The starting design is a 124-residue nanobody, modelled against a TonB C-terminal domain-containing protein from Burkholderiales and held there mainly by its CDR3 loop. All structures and effects on binding described here are computed, not measured.

Target sequence: MAPEPARNWDEYKLRAARKIARDAAGAGETFAGALPEPLQSIPVLQVQLNRDGSVRHIAVLRTPKFVPGTVEMAKKAIRRAAPFEAVGALPPPWQFNETFLYNEDLKFQLRSLAEVN

Starting nanobody: QVQLVESGGGSVQAGGSLRLSCAASGSVSRLKMRAWFRQAPGKGREGVAVIGRKGTYFDAVKGRFTISQDNAKNTLYLQMNSLKPEDTAMYYCAANKYYALDDGDGLDLIMSYWGQGTQVTVSS

Predicted starting complex, target first:
């Protein structure tokens, strides 16, 4: 059964994050369990969307100093999960931010799904 | 939730000293990195000092400011010495729930909690 459209950007972001994490887990790119101390690399990306939920552009809000190649890894994970749900009646700008929490094996958890905030 | 409340701001002449405090309350046992940021009028917010798992980081104020904490009181401090007019700014306390080796530029983007700020004014 088709889910109801997301009511706000917080709900949309969580659904998108779940899709990114599920697809990335299938590719062996995620880790489960507690966050390590320390995390190795933390890129922050902004996913800009078309009305239909396809990715228009992925802006880099933060390039990590340590292992900056995780930016491109994170972009690939987002593109693998695209397209996302159509944005529906959600207010512009049509975008959401996501923070990738990379461990020493360069596998990630997403901040929006982890209990870091 | 975590609440951060800054205090200790005020007006002081150049060369003077101030000590800022940041009291943390709520779910504080999960806090890992804590930091001071500042924002001068018409400028962006910049990092001042960070205290985390390893080392203490001092940015534009190296040698003059010291970050410290009292875990029993859940309070972060910023001792500011040899103050200059360019140190005039709103000072903010921030924290997050993880340590990172990656603590460079854009650290503000990975902070989870922010205080409302305390004003520091340094007159010549």
């Amino acid at each position: 059964m088709a889910p109801e459209p997301a009511r706000n950007w917080d709900e949309y972001k969580l659904r998108a994050a779940r899709k990114i994490a599920r697809d990335a887990a299938g590719a062996g790119e995620t880790f489960a369990g507690a966050l390590p101390e320390p995390l190795q690399s933390i890129p922050v990306l902004q996913v800009q969307l078309n009305r239909d939920g396809s990715v228009r552009h992925i802006a880099v809000l933060r390039t990590p100093k340590f292992v900056p190649g995780t930016v491109e890894m994170a972009k690939k994970a987002i593109r693998r999960a695209a397209p996302f749900e159509a944005v529906g009646a959600l207010p512009p700008p049509w975008q959401f931010n996501e923070t990738f929490l990379y461990n020493e094996d360069l596998k990630f958890q997403l901040r929006s799904l982890a209990e870091v905030n | 939730q975590v609440q951060l409340v800054e205090s200790g701001g005020g007006s002081v002449q150049a060369g003077g000293s101030l000590r800022l405090s940041c009291a943390a309350s709520g779910s504080v046992s999960r806090l890992k990195m804590r930091a001071w940021f500042r924002q001068a009028p018409g400028k962006g917010r910049e990092g001042v000092a960070v205290i985390g798992r390893k080392g203490t980081y001092f940015d534009a104020v190296k040698g003059r400011f010291t970050i410290s904490q009292d875990n029993a009181k859940n309070t972060l401090y910023l001792q500011m010495n040899s103050l200059k007019p360019e140190d005039t700014a709103m000072y903010y306390c921030a924290a997050n729930k993880y340590y990172a080796l990656d603590d460079g530029d854009g650290l503000d983007l990975i902070m989870s909690y922010w205080g409302q700020g305390t004003q520091v004014t340094v007159s010549s």

Numbering runs sequentially along each chain, not by an antibody scheme. Early in CDR3, the nanobody's Tyr98 rests against target Leu39, Ile42 and Leu101, while its Tyr99 and Leu101 form backbone hydrogen bonds with target Leu39. Further along, Asp102 makes a salt bridge with target Arg62, Ile110 lies against target Ile42 and Arg62, and the backbones of Leu109 and Met111 hydrogen-bond to target Arg111. From CDR1, Lys32 pairs with target Glu37.

Each variant changes the nanobody and is compared with the best design so far. Replacements are in CDR3 unless noted.

What happens on changing leucine 101 to aspartate and isoleucine 110 to leucine?

Result: Predicted binding is stronger, and both replacements are carried forward. Position 101 gives up target Pro38, Gln40 and Phe66 and its backbone bond with target Leu39, but forms a salt bridge with target Arg62. Leu110 keeps the isoleucine's partners, and Tyr98 gains a hydrogen bond to target Arg111. The new charge pair plausibly helps, though neither replacement is tested alone.

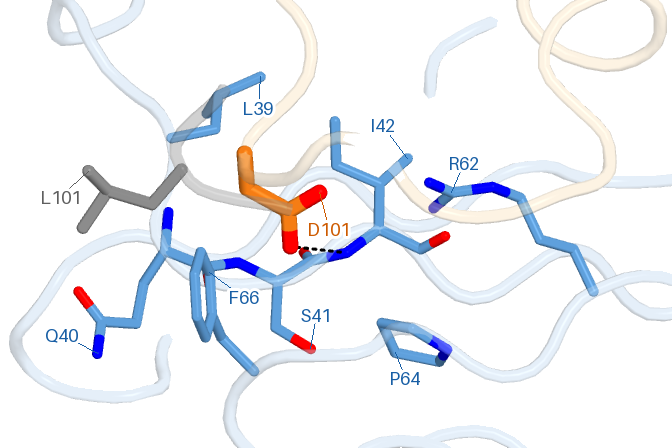
Leucine 101 to aspartate, with the old side chain gray, the new one orange and target residues, including Arg62 and Phe66, blue. Here and below, any dashes link polar atoms that lie close in one sampled model; the text follows the consensus of the predictions, so the two can differ.

How does a variant with tyrosine 98, aspartate 102 and leucine 110 each changed to arginine fare?

Result: It is strongly disfavored by the calculation, which finds no reliable placement for it. The old residues all touched target Arg62 or Arg111, so repulsion between like charges is a reasonable inference.

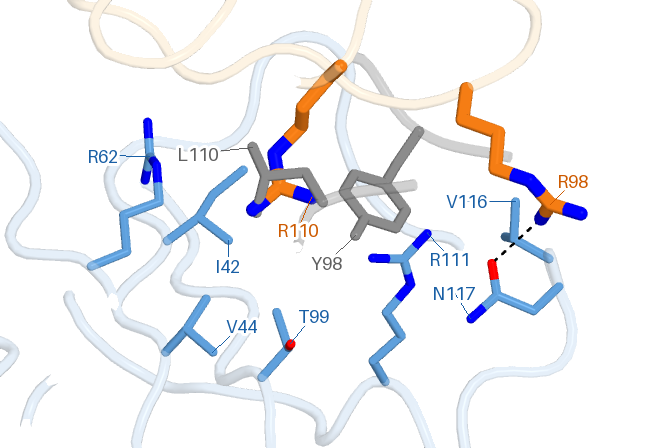
Tyrosine 98 and leucine 110 to arginine, with target Ile42, Arg62 and Arg111.

What follows from tyrosine 99 to lysine, aspartate 101 to threonine and aspartate 102 to asparagine?

Result: Predicted affinity falls sharply. Lys99 shifts from target Glu37 to Pro38, and both it and Thr101 hydrogen-bond to the backbone of target Leu39. Both aspartate salt bridges to target Arg62 disappear, and these hydrogen bonds seem a poor substitute.

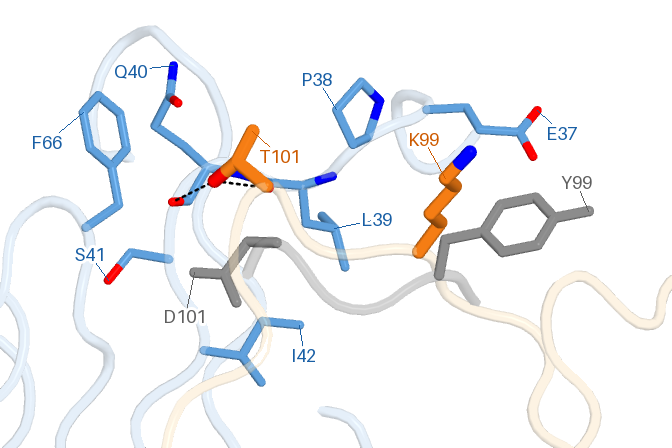
Aspartate 101 to threonine and tyrosine 99 to lysine, with target Glu37, Pro38 and Leu39.

What is the effect of aspartate 102 to glutamine with leucine 110 to tryptophan?

Result: The variant is predicted to bind far worse, and its position on the target is uncertain. Glutamine cannot form the salt bridge with target Arg62, and tryptophan may be too bulky for the leucine's place beside target Ile42.

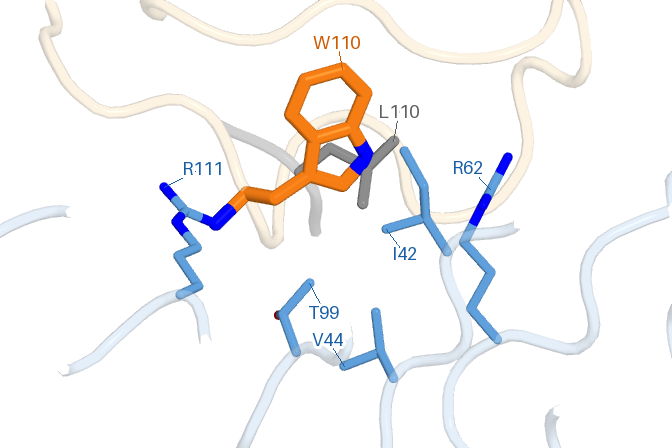
Leucine 110 to tryptophan, with target Ile42, Val44 and Arg62.

How do tyrosine 99 to lysine, aspartate 101 to histidine and leucine 110 to glutamate affect the design?

Result: They are expected to reduce affinity greatly, and no dependable complex emerges. Histidine removes the negative charge paired with target Arg62. Glutamate supplies one elsewhere, but probably at a cost, since position 110 lay against the hydrophobic target Ile42.

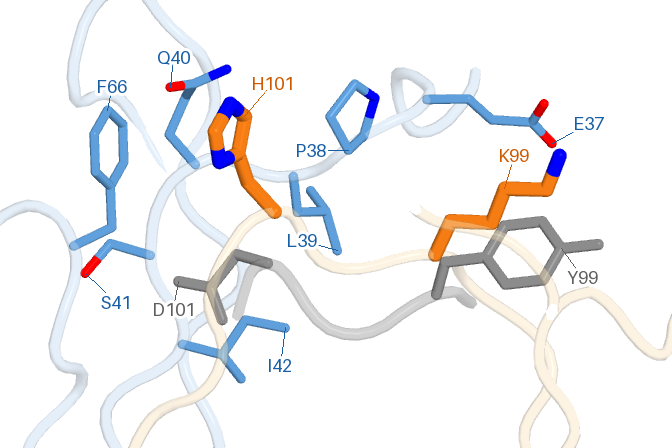
Aspartate 101 to histidine and tyrosine 99 to lysine, with target Glu37, Leu39 and Phe66.

What comes of tyrosine 98 to serine, aspartate 101 to glutamate and leucine 110 to isoleucine?

Result: Predicted binding is much weaker. Ser98 only grazes target Leu35 and Leu39, leaving the hydrophobic patch that the ring covered. Glu101 keeps the negative charge but lies against target Phe66 without the Arg62 salt bridge, suggesting that length matters too. Ile110 retains the leucine's partners.

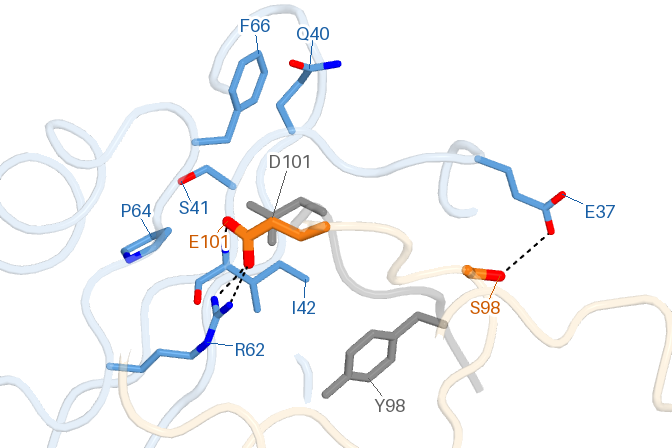
Tyrosine 98 to serine and aspartate 101 to glutamate, with target Ile42, Arg62 and Phe66.

What about arginine 53 to proline in CDR2, with aspartate 101 to histidine and leucine 110 to phenylalanine?

Result: The calculation disfavors this variant heavily. Position 53 leaves target Pro38, and His101 touches that proline instead of pairing with target Arg62. Phe110 still meets target Ile42 and Arg62, but Tyr98 loses target Ile42 and trades its hydrogen bond to target Arg111 for one to Glu115. The larger ring at 110 may be displacing it.

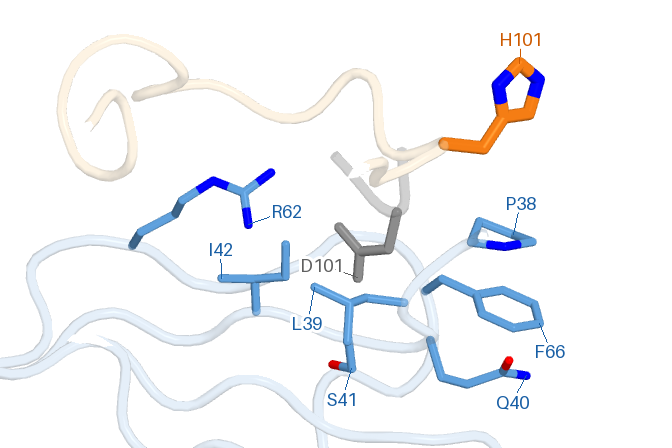
Aspartate 101 to histidine, with target Pro38, Leu39 and Arg62.

Where do aspartate 102 to asparagine, glycine 106 to serine and leucine 110 to isoleucine leave the design?

Result: Predicted affinity falls. Ser106 makes fuller contact with target Arg62, and Ile110 adds a backbone hydrogen bond to target Arg111. Asn102, however, holds neither target Arg62 nor Lys65, and losing that charge may outweigh the gains.

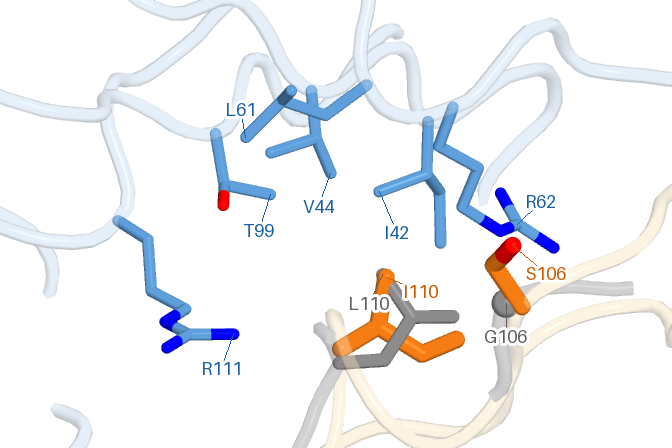
Leucine 110 to isoleucine and glycine 106 to serine, with target Ile42, Arg62 and Arg111.

How does the design respond to tyrosine 99 to tryptophan, leucine 110 to isoleucine and serine 112 to phenylalanine?

Result: It is predicted to bind worse. Trp99 adds contact with target Pro38 and Leu39, and Ile110 keeps the same neighbors. Phe112 spreads over target Leu101, Arg111 and Glu115 but lacks the serine's hydrogen bond to Glu115. Tyr98 also loses target Arg111, so the two rings may compete for space.

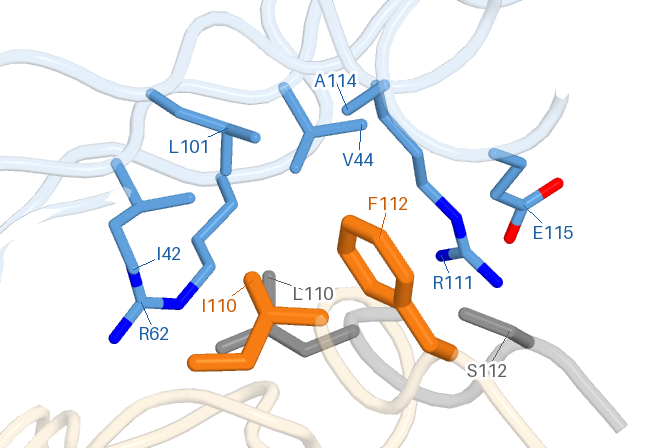
Leucine 110 to isoleucine and serine 112 to phenylalanine, with target Ile42, Arg111 and Glu115.

What do lysine 32 to tyrosine in CDR1, alanine 100 to phenylalanine and leucine 110 to tyrosine do together?

Result: Predicted binding weakens greatly, and the model cannot place the nanobody with confidence. Tyr32 cannot keep the salt bridge with target Glu37, and rings at 100 and 110 may crowd target Ile42, which both old residues touched.

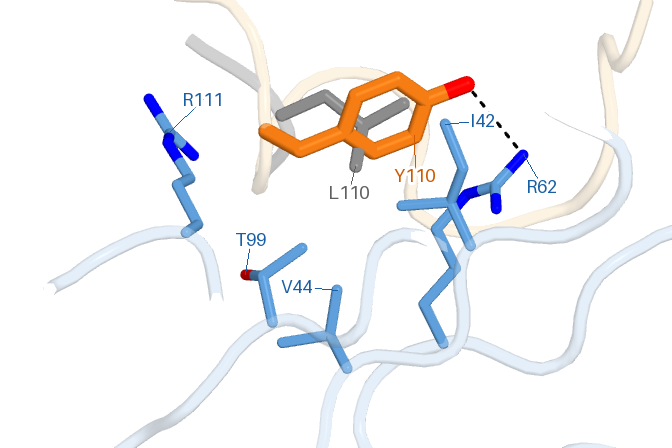
Leucine 110 to tyrosine, with target Ile42, Arg62 and Arg111.

What is the outcome of leucine 109 to methionine with leucine 110 to valine?

Result: The pair is expected to reduce affinity sharply. Met109 keeps target Leu61 and adds Val44, while Val110 keeps target Ile42 and Arg62 and gains a backbone bond to Arg111. Tyr98 slips from target Ile42 toward Leu35, but the contacts do not explain so large a drop.

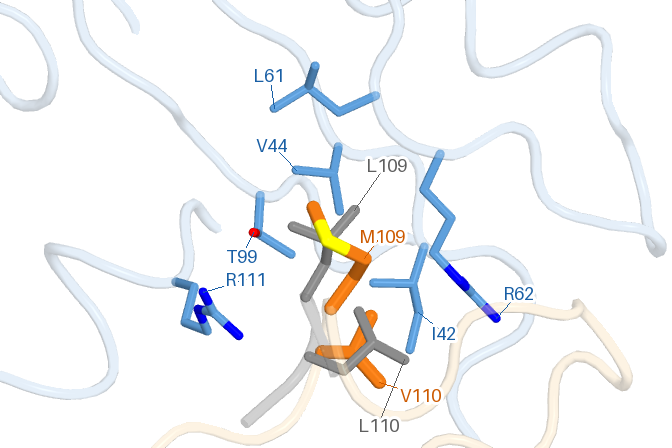
Leucine 109 to methionine and leucine 110 to valine, with target Ile42, Val44 and Leu61.

How does a variant with glycine 104 to aspartate, leucine 109 to arginine and leucine 110 to phenylalanine compare?

Result: It is predicted to bind much worse, with no trustworthy binding arrangement. Arginine brings charge to a site that lay against the hydrophobic target Leu61, next to target Arg62, which may be unfavorable. Gly104 had no lasting target contact, although replacing it could restrict the loop's shape.

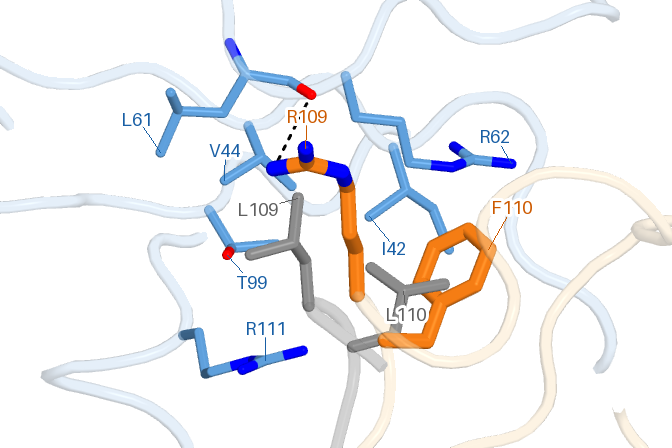
Leucine 110 to phenylalanine and leucine 109 to arginine, with target Val44, Leu61 and Arg62.

What happens with aspartate 101 to leucine, aspartate 102 to glutamate and methionine 111 to aspartate?

Result: Predicted affinity falls steeply, and the complex is too uncertain to read contacts from. Both aspartates that paired with target Arg62 are changed, as is a residue whose backbone held target Arg111. Net charge is unchanged, which suggests that the placement of the acidic groups matters.

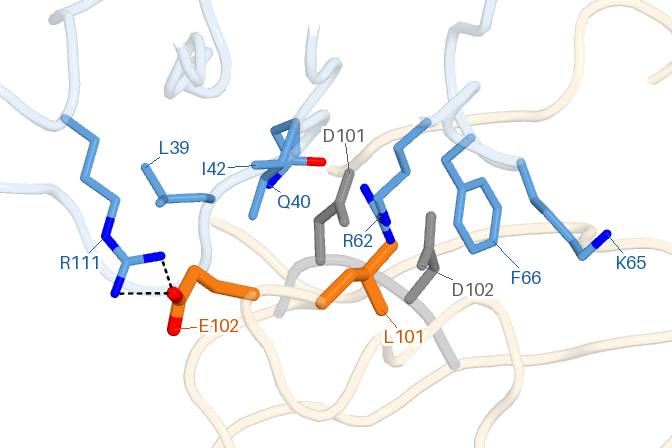
Aspartate 101 to leucine and aspartate 102 to glutamate, with target Arg62, Lys65 and Phe66.

What is the effect of arginine 53 to tyrosine in CDR2, with aspartate 102 and leucine 110 each changed to glycine?

Result: The calculation strongly disfavors the variant and settles on no clear complex. The glycines remove side chains that held target Arg62 and Ile42, and may also loosen the loop. The part played by Tyr53 cannot be separated.

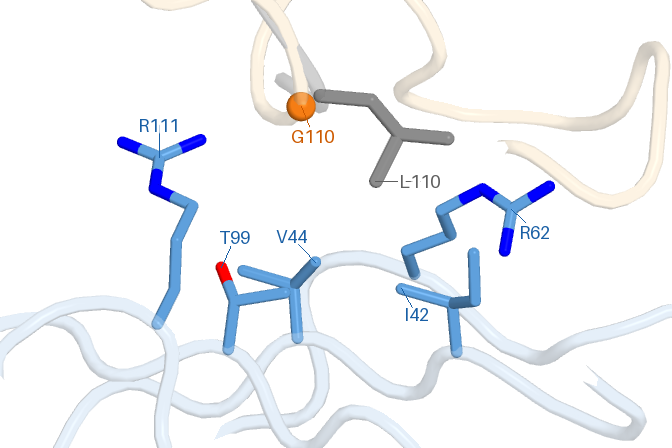
Leucine 110 to glycine, with target Ile42, Val44 and Arg62.

What follows from tyrosine 99 to lysine, aspartate 101 to tyrosine and serine 112 to tyrosine?

Result: Predicted binding is weaker. Lys99 touches target Glu37 without forming a salt bridge. Tyr101 recovers the starting leucine's contacts with target Pro38, Leu39, Gln40 and Phe66 but gives up Arg62. Tyr112 loses the hydrogen bond to target Glu115 and rests on target Arg111, which Tyr98 again leaves. Added surface contact seems not to repay the lost polar bonds.

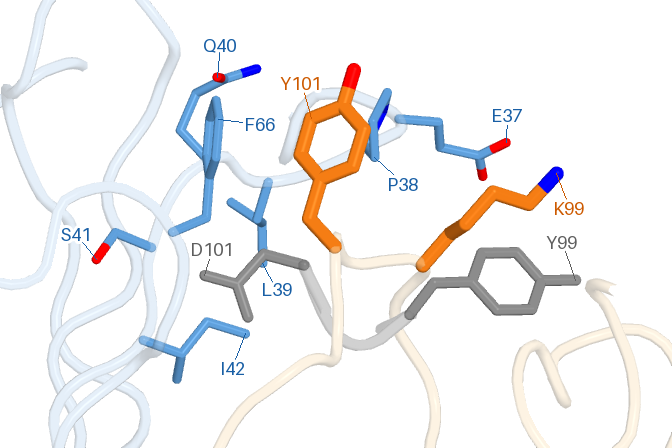
Aspartate 101 to tyrosine and tyrosine 99 to lysine, with target Glu37, Pro38 and Phe66.

How do aspartate 102 to tyrosine and leucine 110 to valine fare?

Result: The variant is predicted to bind far worse. Tyr102 finds no stable partner in place of target Arg62 and Lys65. Val110 no longer reaches target Ile42, and its backbone bonds to target Arg111 while that of Met111 lets go. Both the lost charge and the shorter side chain may contribute.

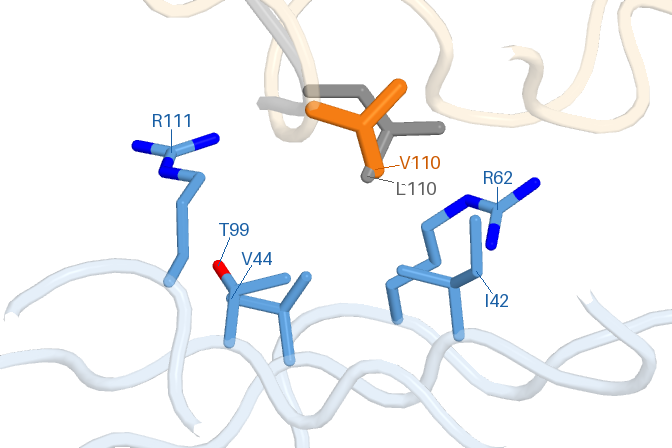
Leucine 110 to valine, with target Ile42, Arg62 and Arg111.

What comes of glycine 52 to serine in CDR2, tyrosine 98 to phenylalanine and alanine 100 to glycine?

Result: These are expected to enhance affinity, and all are carried forward. Phe98 keeps the tyrosine's partners without its hydrogen bond to target Arg111, so the hydroxyl appears dispensable. Gly100 brushes target Pro38, Leu39 and Ile42, and position 52 still has no steady contact. Asp101 gains a backbone bond to target Arg62 and contact with Pro64, and Leu110 gains a backbone bond to target Arg111. The loop may be settling closer, but no single replacement can be credited.

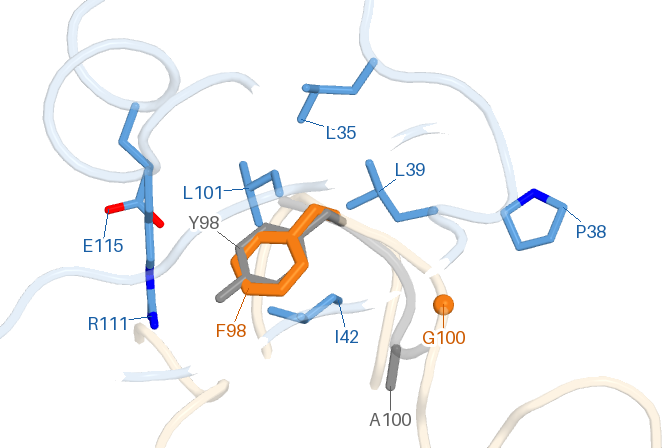
Tyrosine 98 to phenylalanine and alanine 100 to glycine, with target Leu39, Ile42, Leu101 and Arg111.

What about lysine 32 to phenylalanine in CDR1, leucine 109 to glutamine and serine 112 to isoleucine?

Result: Predicted affinity falls. Phe32 touches target Glu37, but the salt bridge passes to the nanobody's Arg30. Gln109 stays against target Val44 and Leu61 and loses its backbone bond to Arg111. Ile112 meets target Arg111 and Val116 without the serine's hydrogen bonds to Arg111 and Glu115. Phe98 and Leu110 also release target Arg111, making a looser hold there a likely cause.

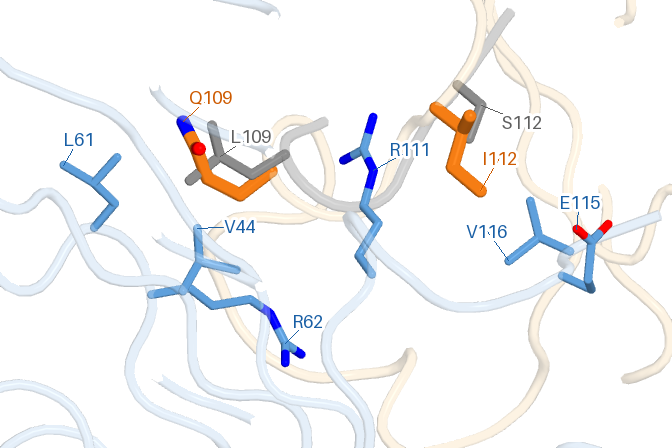
Leucine 109 to glutamine and serine 112 to isoleucine, with target Leu61, Arg111 and Glu115.

The best design overall carries glycine 52 to serine, tyrosine 98 to phenylalanine, alanine 100 to glycine, leucine 101 to aspartate and isoleucine 110 to leucine. It is predicted to bind far better than the start, with a confidently modelled interface.

Final nanobody: QVQLVESGGGSVQAGGSLRLSCAASGSVSRLKMRAWFRQAPGKGREGVAVISRKGTYFDAVKGRFTISQDNAKNTLYLQMNSLKPEDTAMYYCAANKFYGDDDGDGLDLLMSYWGQGTQVTVSS

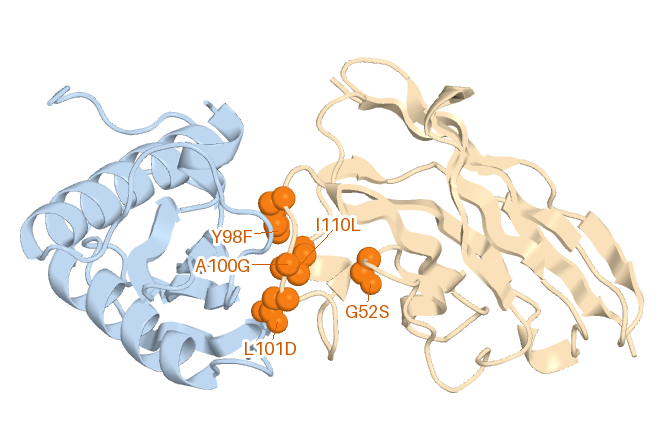
The whole final complex, with the target pale blue, the nanobody pale orange and side chains that differ from the start as orange spheres.

Because replacements came in groups, the preferences at single positions are inferences. The predictions favor a binder that covers target Leu39, Ile42 and Leu101 with an aromatic ring at 98 and pairs target Arg62 with a short acidic side chain, aspartate, at 101. They favor leucines at 109 and 110 against target Val44, Leu61 and Ile42, with the backbone from 109 to 111 hydrogen-bonding to target Arg111. Around this core, they favor glycine at 100, a small polar serine at 112 for target Arg111 and Glu115, and Lys32 and Tyr99 beside target Glu37. Asp102 is not among the final design's main contacts, yet every variant replacing it is disfavored.

The predictions argue against removing either aspartate, adding positive charge near the target's arginines, or shrinking the ring at 98 to serine. They also disfavor polar residues at 109, bulky ones at 112, and aromatic, charged or smaller ones at 110.